The target is the bacterial ribosomal silencing factor RsfS.

Target sequence: MNLTLRDTLAVIAEAVSDKKGTEPVFLDLRGVVDYLDVICITSGETSLQNRAVADRVVERLKNCDIIPLSLQGYEDGSWILLDYGAFVVHVMLPELRSFYRLEELWSEGRLITV

Starting nanobody sequence: QVQLVESGGGLVQAGGSLRLSCAASGSLAGLLAMGWYRQAPGKQRELVAAINNGGTTKYADSVKGRFTISRDNAKNTVYLQMNSLKPGDTAVYYCNLEKLPGGRLASYWGQGTQVTVSS

The two are predicted to dock like this:
């Protein structure tokens, strides 16, 4: 991997935008927890759009030789998690995102402007 | 590493009530929510009710006003009070627990308890 963290998040943000994903949030957890560097949370309005957002993220990062360790929830599509080890990407329907309030779980994280 | 034990299902006449319980054991670090889903034969599993870690609840439209979800944090147990039961409520009811250990989703399901509402 030759990209900086900032460059990697920019690739993710562009991929999300390409498929009309909304409200992307990037939280820097370095120095807050020891299990992740960054969490990205974004939304699509349907399961189909969530899958399209996830597909685009995977495609664009693959072009940079960055491959996910695993995916969860892809077939259902309401909450897709892309696990890249050092960072994770959550793609959630807005209702689920609002209900689960993931940002509150990591409220001590620093918001990254991408 | 989470186990969910449901109880309280059974046969009840239309208009009757049942109370389902689901006790969670194991590691609950990162708990997001607990809830109930149901599945009738030939249908997809659907959300009935959920309660998040902060106590906010949500319900399927078909059960609003009739069902109430609650949680006893000390016992790690969630309850579904089902009133004014209808034959259309007949299904297997599954307890669900969602948690985010290490930032990754872990979802756990109980074995299900049958609820049958006769007319």

Every structure and binding outcome here is a computational prediction, not a laboratory measurement.

What do the binder mutations R104K and L105A do? In CDR3, Arg104 touches target Leu36, forms a salt bridge with Asp83 and hydrogen-bonds to the Gly85 backbone. Binder Leu105 rests on target Trp79, its backbone hydrogen-bonded to Gln72.

Prediction: A loss, so the starting nanobody remains the working design. No reliable pose emerges. Lysine keeps the charge, but both shortened side chains may fall short of their partners.

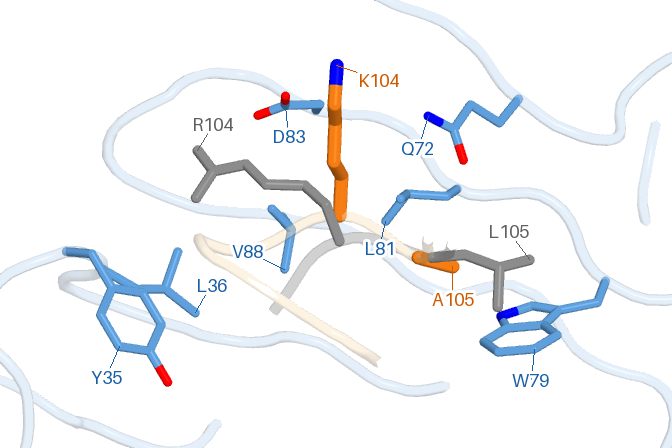
R104K and L105A near target Trp79 and Asp83, with old side chains gray, new ones orange and target residues blue. Here and below, any dashes link polar atoms that lie close in one sampled model; the description keeps to bonds found in a majority of the models.

What about N52Y with R104H? Besides replacing the arginine, this changes CDR2's Asn52, which lies against target Phe99 and hydrogen-bonds to its backbone.

Prediction: A large loss. The binder cannot be placed with confidence, though tyrosine may be too bulky to preserve asparagine's hydrogen bond.

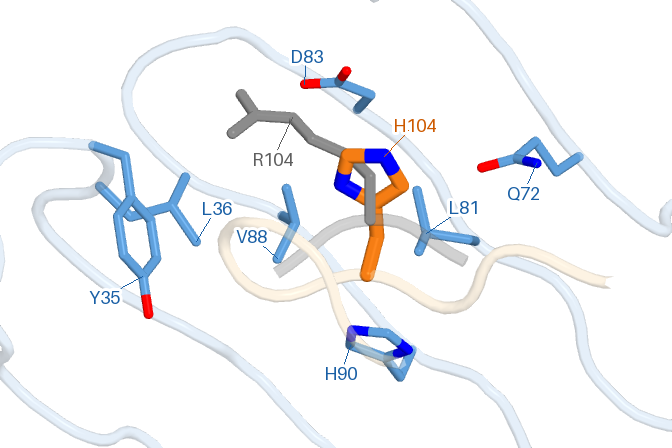
R104H, overlaid on the earlier pose, near target Leu36 and Asp83.

How do T56Y and G102E fare? Binder Thr56 only grazes target Phe99 and Arg101, as binder Gly102 does target Tyr35 and Leu36.

Prediction: Essentially no change, and neither is kept. The tyrosine meets target Arg101 and the glutamate meets Tyr35, so added contact need not bring a benefit.

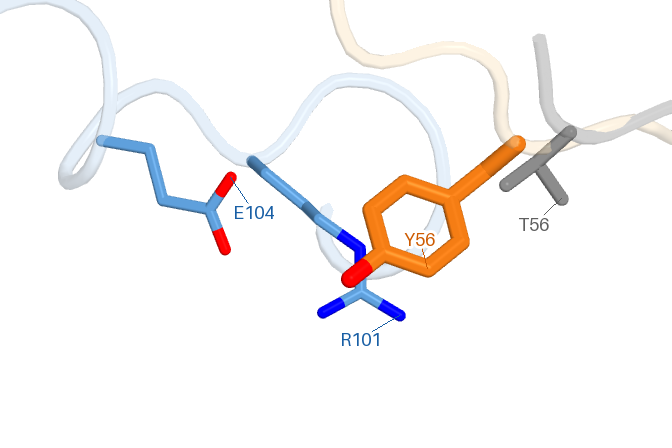
T56Y beside target Arg101 and Glu104.

What if that glycine changes through G102R, while L105Y replaces the leucine on target Trp79?

Prediction: This is expected to be a stronger binder, and becomes the working design. Arg102 lies against target Tyr35, and Tyr105 keeps leucine's contacts. Binder Glu98 gains a hydrogen bond to target Tyr100, while binder Leu32 leaves target Leu102. Arginine and tyrosine both suit aromatic neighbours, so either could contribute.

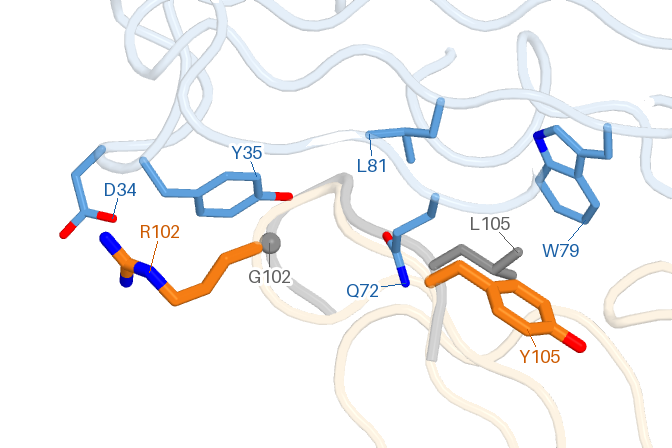
G102R and L105Y with target Tyr35, Gln72 and Trp79.

What follows from L32V and A50M? CDR1's Leu32 touches target Trp79 and Tyr100, and CDR2's Ala50 touches target Phe99.

Prediction: The design is predicted to bind more weakly. Met50 still meets target Phe99, but Val32 reaches only Tyr100. Losing the tryptophan contact may matter, although CDR3 contacts also shift.

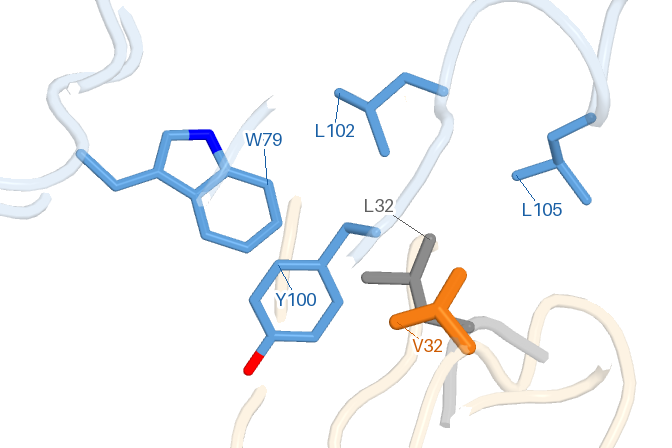
L32V near target Trp79 and Tyr100.

What happens with N53S and R104L? Binder Asn53 has no lasting contact, while Arg104 pairs with target Asp83.

Prediction: Binding is expected to stay about the same, and the working design stands. Ser53 remains unengaged, Leu104 lies against target Asp83 and Val88, and binder Thr56 gains a hydrogen bond to target Arg101. These contacts may offset the lost salt bridge.

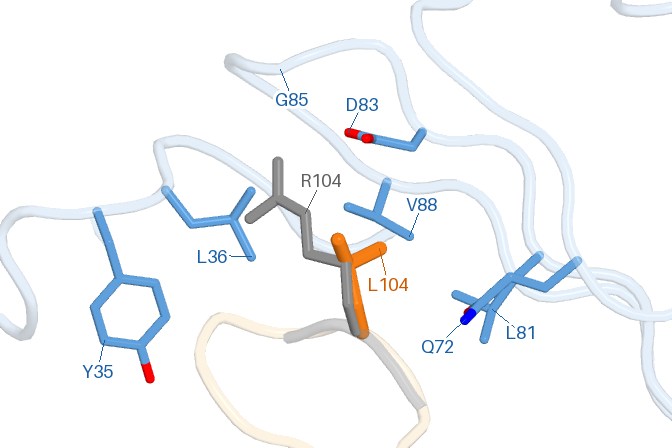
R104L near target Asp83, Gly85 and Val88.

And L32G with K58L? Binder Leu32 spans target Trp79 and Tyr100, and CDR2's Lys58 leans on target Phe99.

Prediction: This design is far less likely to bind, by the model. There is no dependable pose to inspect, but stripping a side chain from two aromatic partners is plausibly costly.

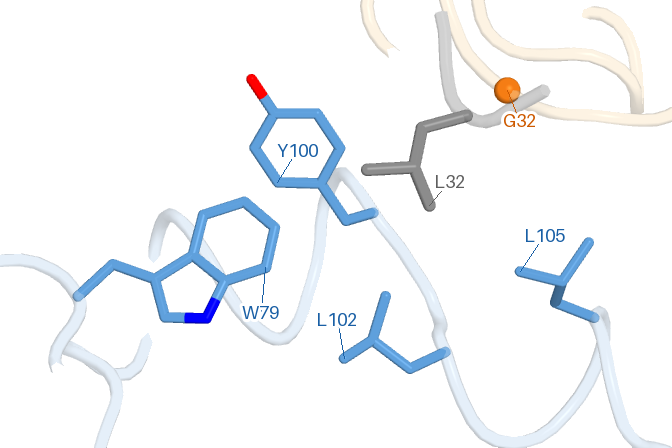
L32G, overlaid on the earlier pose, near target Trp79 and Tyr100.

How about K58R and Y105F, which replace the lysine on target Phe99 and the tyrosine on target Trp79?

Prediction: A loss. Both new residues keep the old contacts, and Phe105 also presses against target Gln72, so the contacts do not explain the result.

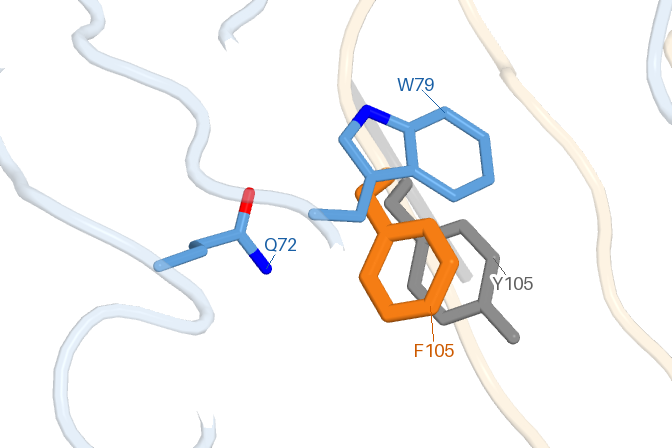
Y105F beside target Gln72 and Trp79.

What if R104L comes with P101V? CDR3's Pro101 has no stable partner, and Arg104 still bonds to target Asp83 and Gly85.

Prediction: A large predicted gain makes this the working design. Leu104 again meets target Asp83 and Val88, Val101 makes no lasting contact, and binder Leu100 leaves target Leu102. Since R104L with N53S changes little, replacing proline may let the loop settle better around the leucine, though P101V is never tried alone.

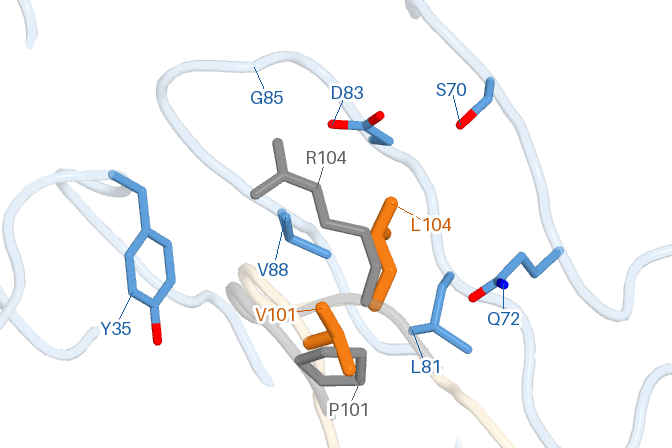
P101V and R104L with target Tyr35, Asp83 and Val88.

Where do G103L and Y105L lead? Binder Gly103 skims a largely hydrophobic target patch including Tyr35, Leu36 and Val88. Binder Tyr105 now touches target Trp79 and Leu81.

Prediction: The design is expected to be a much weaker binder. Leu103 reaches target Leu36 and Val88, but binder Leu105 lacks the Leu81 contact. Binder Leu104 loses both its partners, and binder Leu100 loses target Trp79. The added bulk may displace its neighbours.

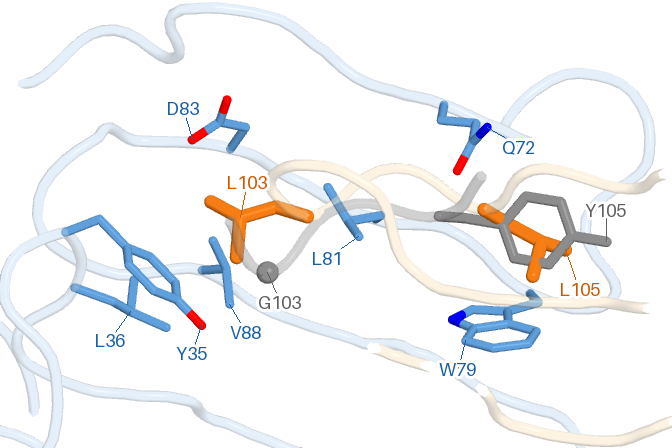
G103L and Y105L near target Leu36, Trp79 and Val88.

What do L32A and L104A do? The first leucine sits on target Trp79 and Tyr100, the second on Asp83 and Val88.

Prediction: A large loss. Both alanines merely brush the target, and binder Glu98 loses its hydrogen bond. Despite new contacts elsewhere in CDR3, a methyl group seems too small at one or both sites.

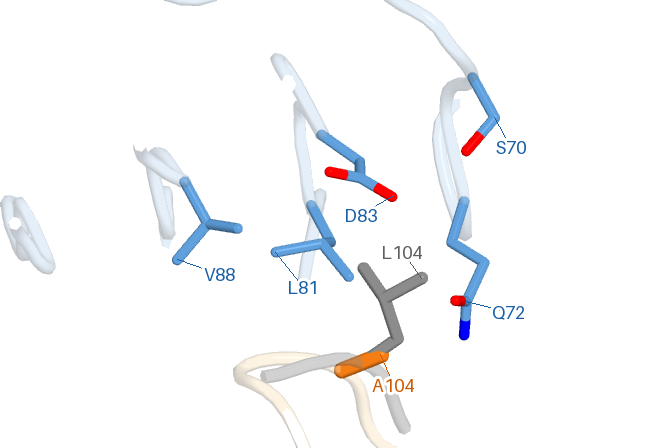
L104A near target Gln72, Leu81 and Asp83.

How do L31Y and G103V fare? Binder Leu31 lightly touches target Leu105, and Gly103 borders the patch around target Leu36.

Prediction: By the model, this design is less likely to bind. Tyr31 stays peripheral. Val103 contacts target Tyr35, Leu36 and Val88, while binder Leu104 trades target Asp83 and Val88 for Gln72. Again, a branched hydrophobic residue at 103 may crowd the loop.

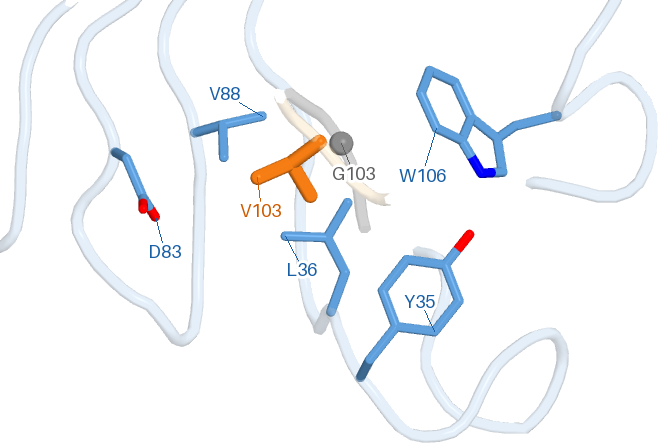
G103V near target Tyr35, Leu36 and Val88.

What about E98W and L100V in CDR3? Glu98 hydrogen-bonds to target Tyr100, and Leu100 nestles among target Trp79, Leu105 and Trp106.

Prediction: The design is predicted to bind far more weakly. Trp98 touches target Trp79 and Tyr100 without the hydrogen bond, and Val100 no longer reaches Trp79. Poorer filling of this hydrophobic cluster, or tryptophan's bulk, could be responsible.

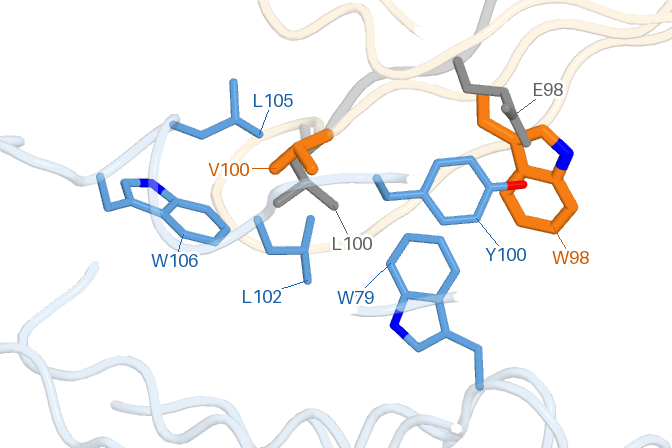
E98W and L100V among target Trp79, Tyr100 and Trp106.

What comes of N53Q and L104F? Binder Asn53 has no regular partner, and Leu104 rests on target Asp83 and Val88.

Prediction: A large loss. Gln53 adds a hydrogen bond to the target's Tyr100 backbone, while Phe104 keeps target Asp83 and exchanges Val88 for Leu81. The rigid ring may fit poorly, but the two effects cannot be separated.

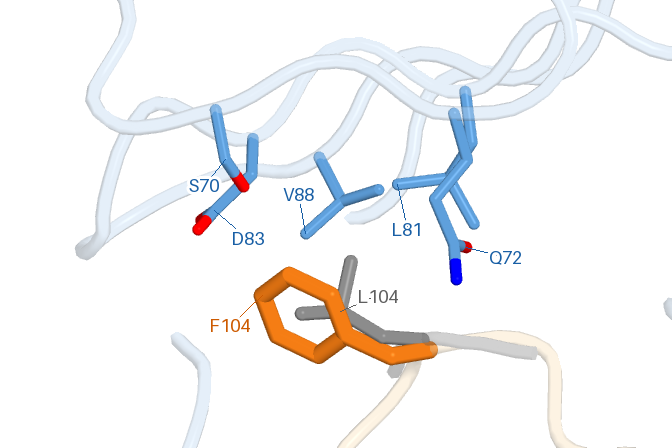
L104F near target Leu81, Asp83 and Val88.

And G54R with L100D? CDR2's Gly54 makes no persistent contact, while binder Leu100 touches target Trp79, Leu105 and Trp106.

Prediction: This is expected to be a weaker binder. Arg54 forms a salt bridge with target Glu104, but Asp100 retains only target Leu105. Placing a charge among hydrophobic residues probably costs more than the new bridge returns.

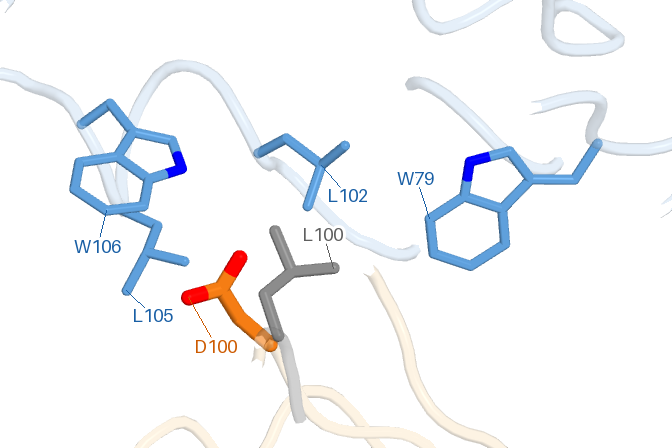
L100D near target Trp79, Leu105 and Trp106.

What happens with G103R and Y105Q? Binder Gly103 only skirts target Leu36 and Val88, and Tyr105 lies on target Trp79 and Leu81.

Prediction: The design is predicted to bind more tightly, and becomes the working design. Arg103 runs along target Leu36, Gly85 and Val88 and forms a salt bridge with Asp83. Gln105 keeps target Trp79 and the backbone bond to Gln72. Binder Leu104 trades target Val88 for Gln72, and binder Glu98 loses its hydrogen bond. Arginine may suit this site because its flexible stem covers the patch while its tip reaches the acid, though glutamine may also contribute.

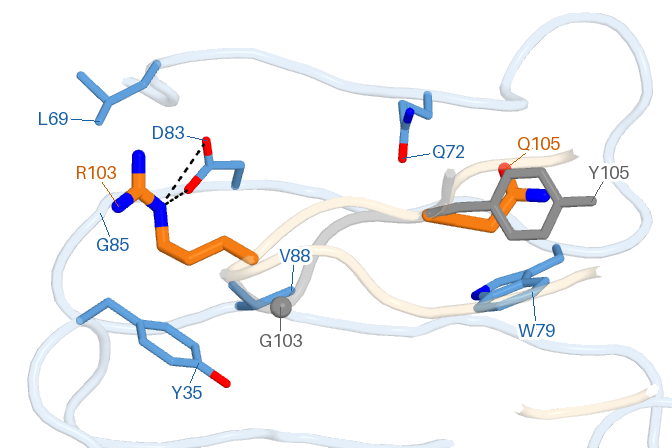
G103R and Y105Q with target Gln72, Trp79, Asp83 and Val88.

This design is the best overall, a large predicted gain over the start. It carries P101V, G102R, G103R, R104L and L105Q, all in CDR3.

Final sequence: QVQLVESGGGLVQAGGSLRLSCAASGSLAGLLAMGWYRQAPGKQRELVAAINNGGTTKYADSVKGRFTISRDNAKNTVYLQMNSLKPGDTAVYYCNLEKLVRRLQASYWGQGTQVTVSS

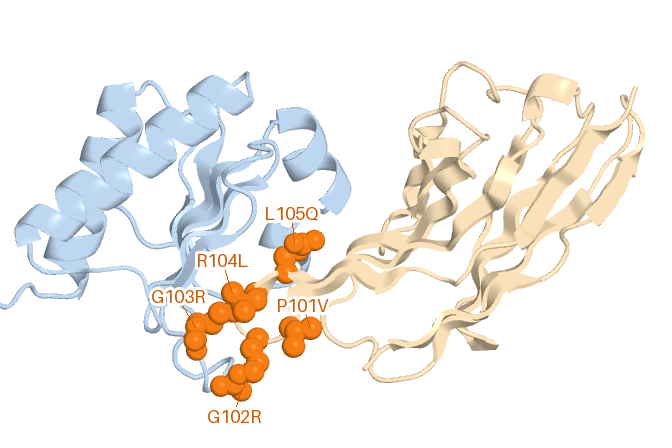
The final complex, with the target pale blue, the binder pale orange and the mutated side chains as orange spheres.

What, then, does RsfS want from a binder? The predictions favor leucines at binder positions 32 and 100, against the hydrophobic surface around target Trp79. They retain binder Ala33 and Glu98 on target Tyr100, and binder Ala50, Asn52 and Lys58 around target Phe99. Along CDR3, they favor Val101, Arg102 on target Tyr35, Arg103 paired with target Asp83, and leucine at 104. Binder position 105 bonds to target Gln72 through its backbone, and accommodates glutamine or tyrosine against Trp79.

Because the mutations come in pairs, individual preferences remain inferences. With that caution, the predictions argue against shrinking binder Leu32, shortening or charging Leu100, putting leucine or valine at 103, and putting alanine, histidine or phenylalanine at 104.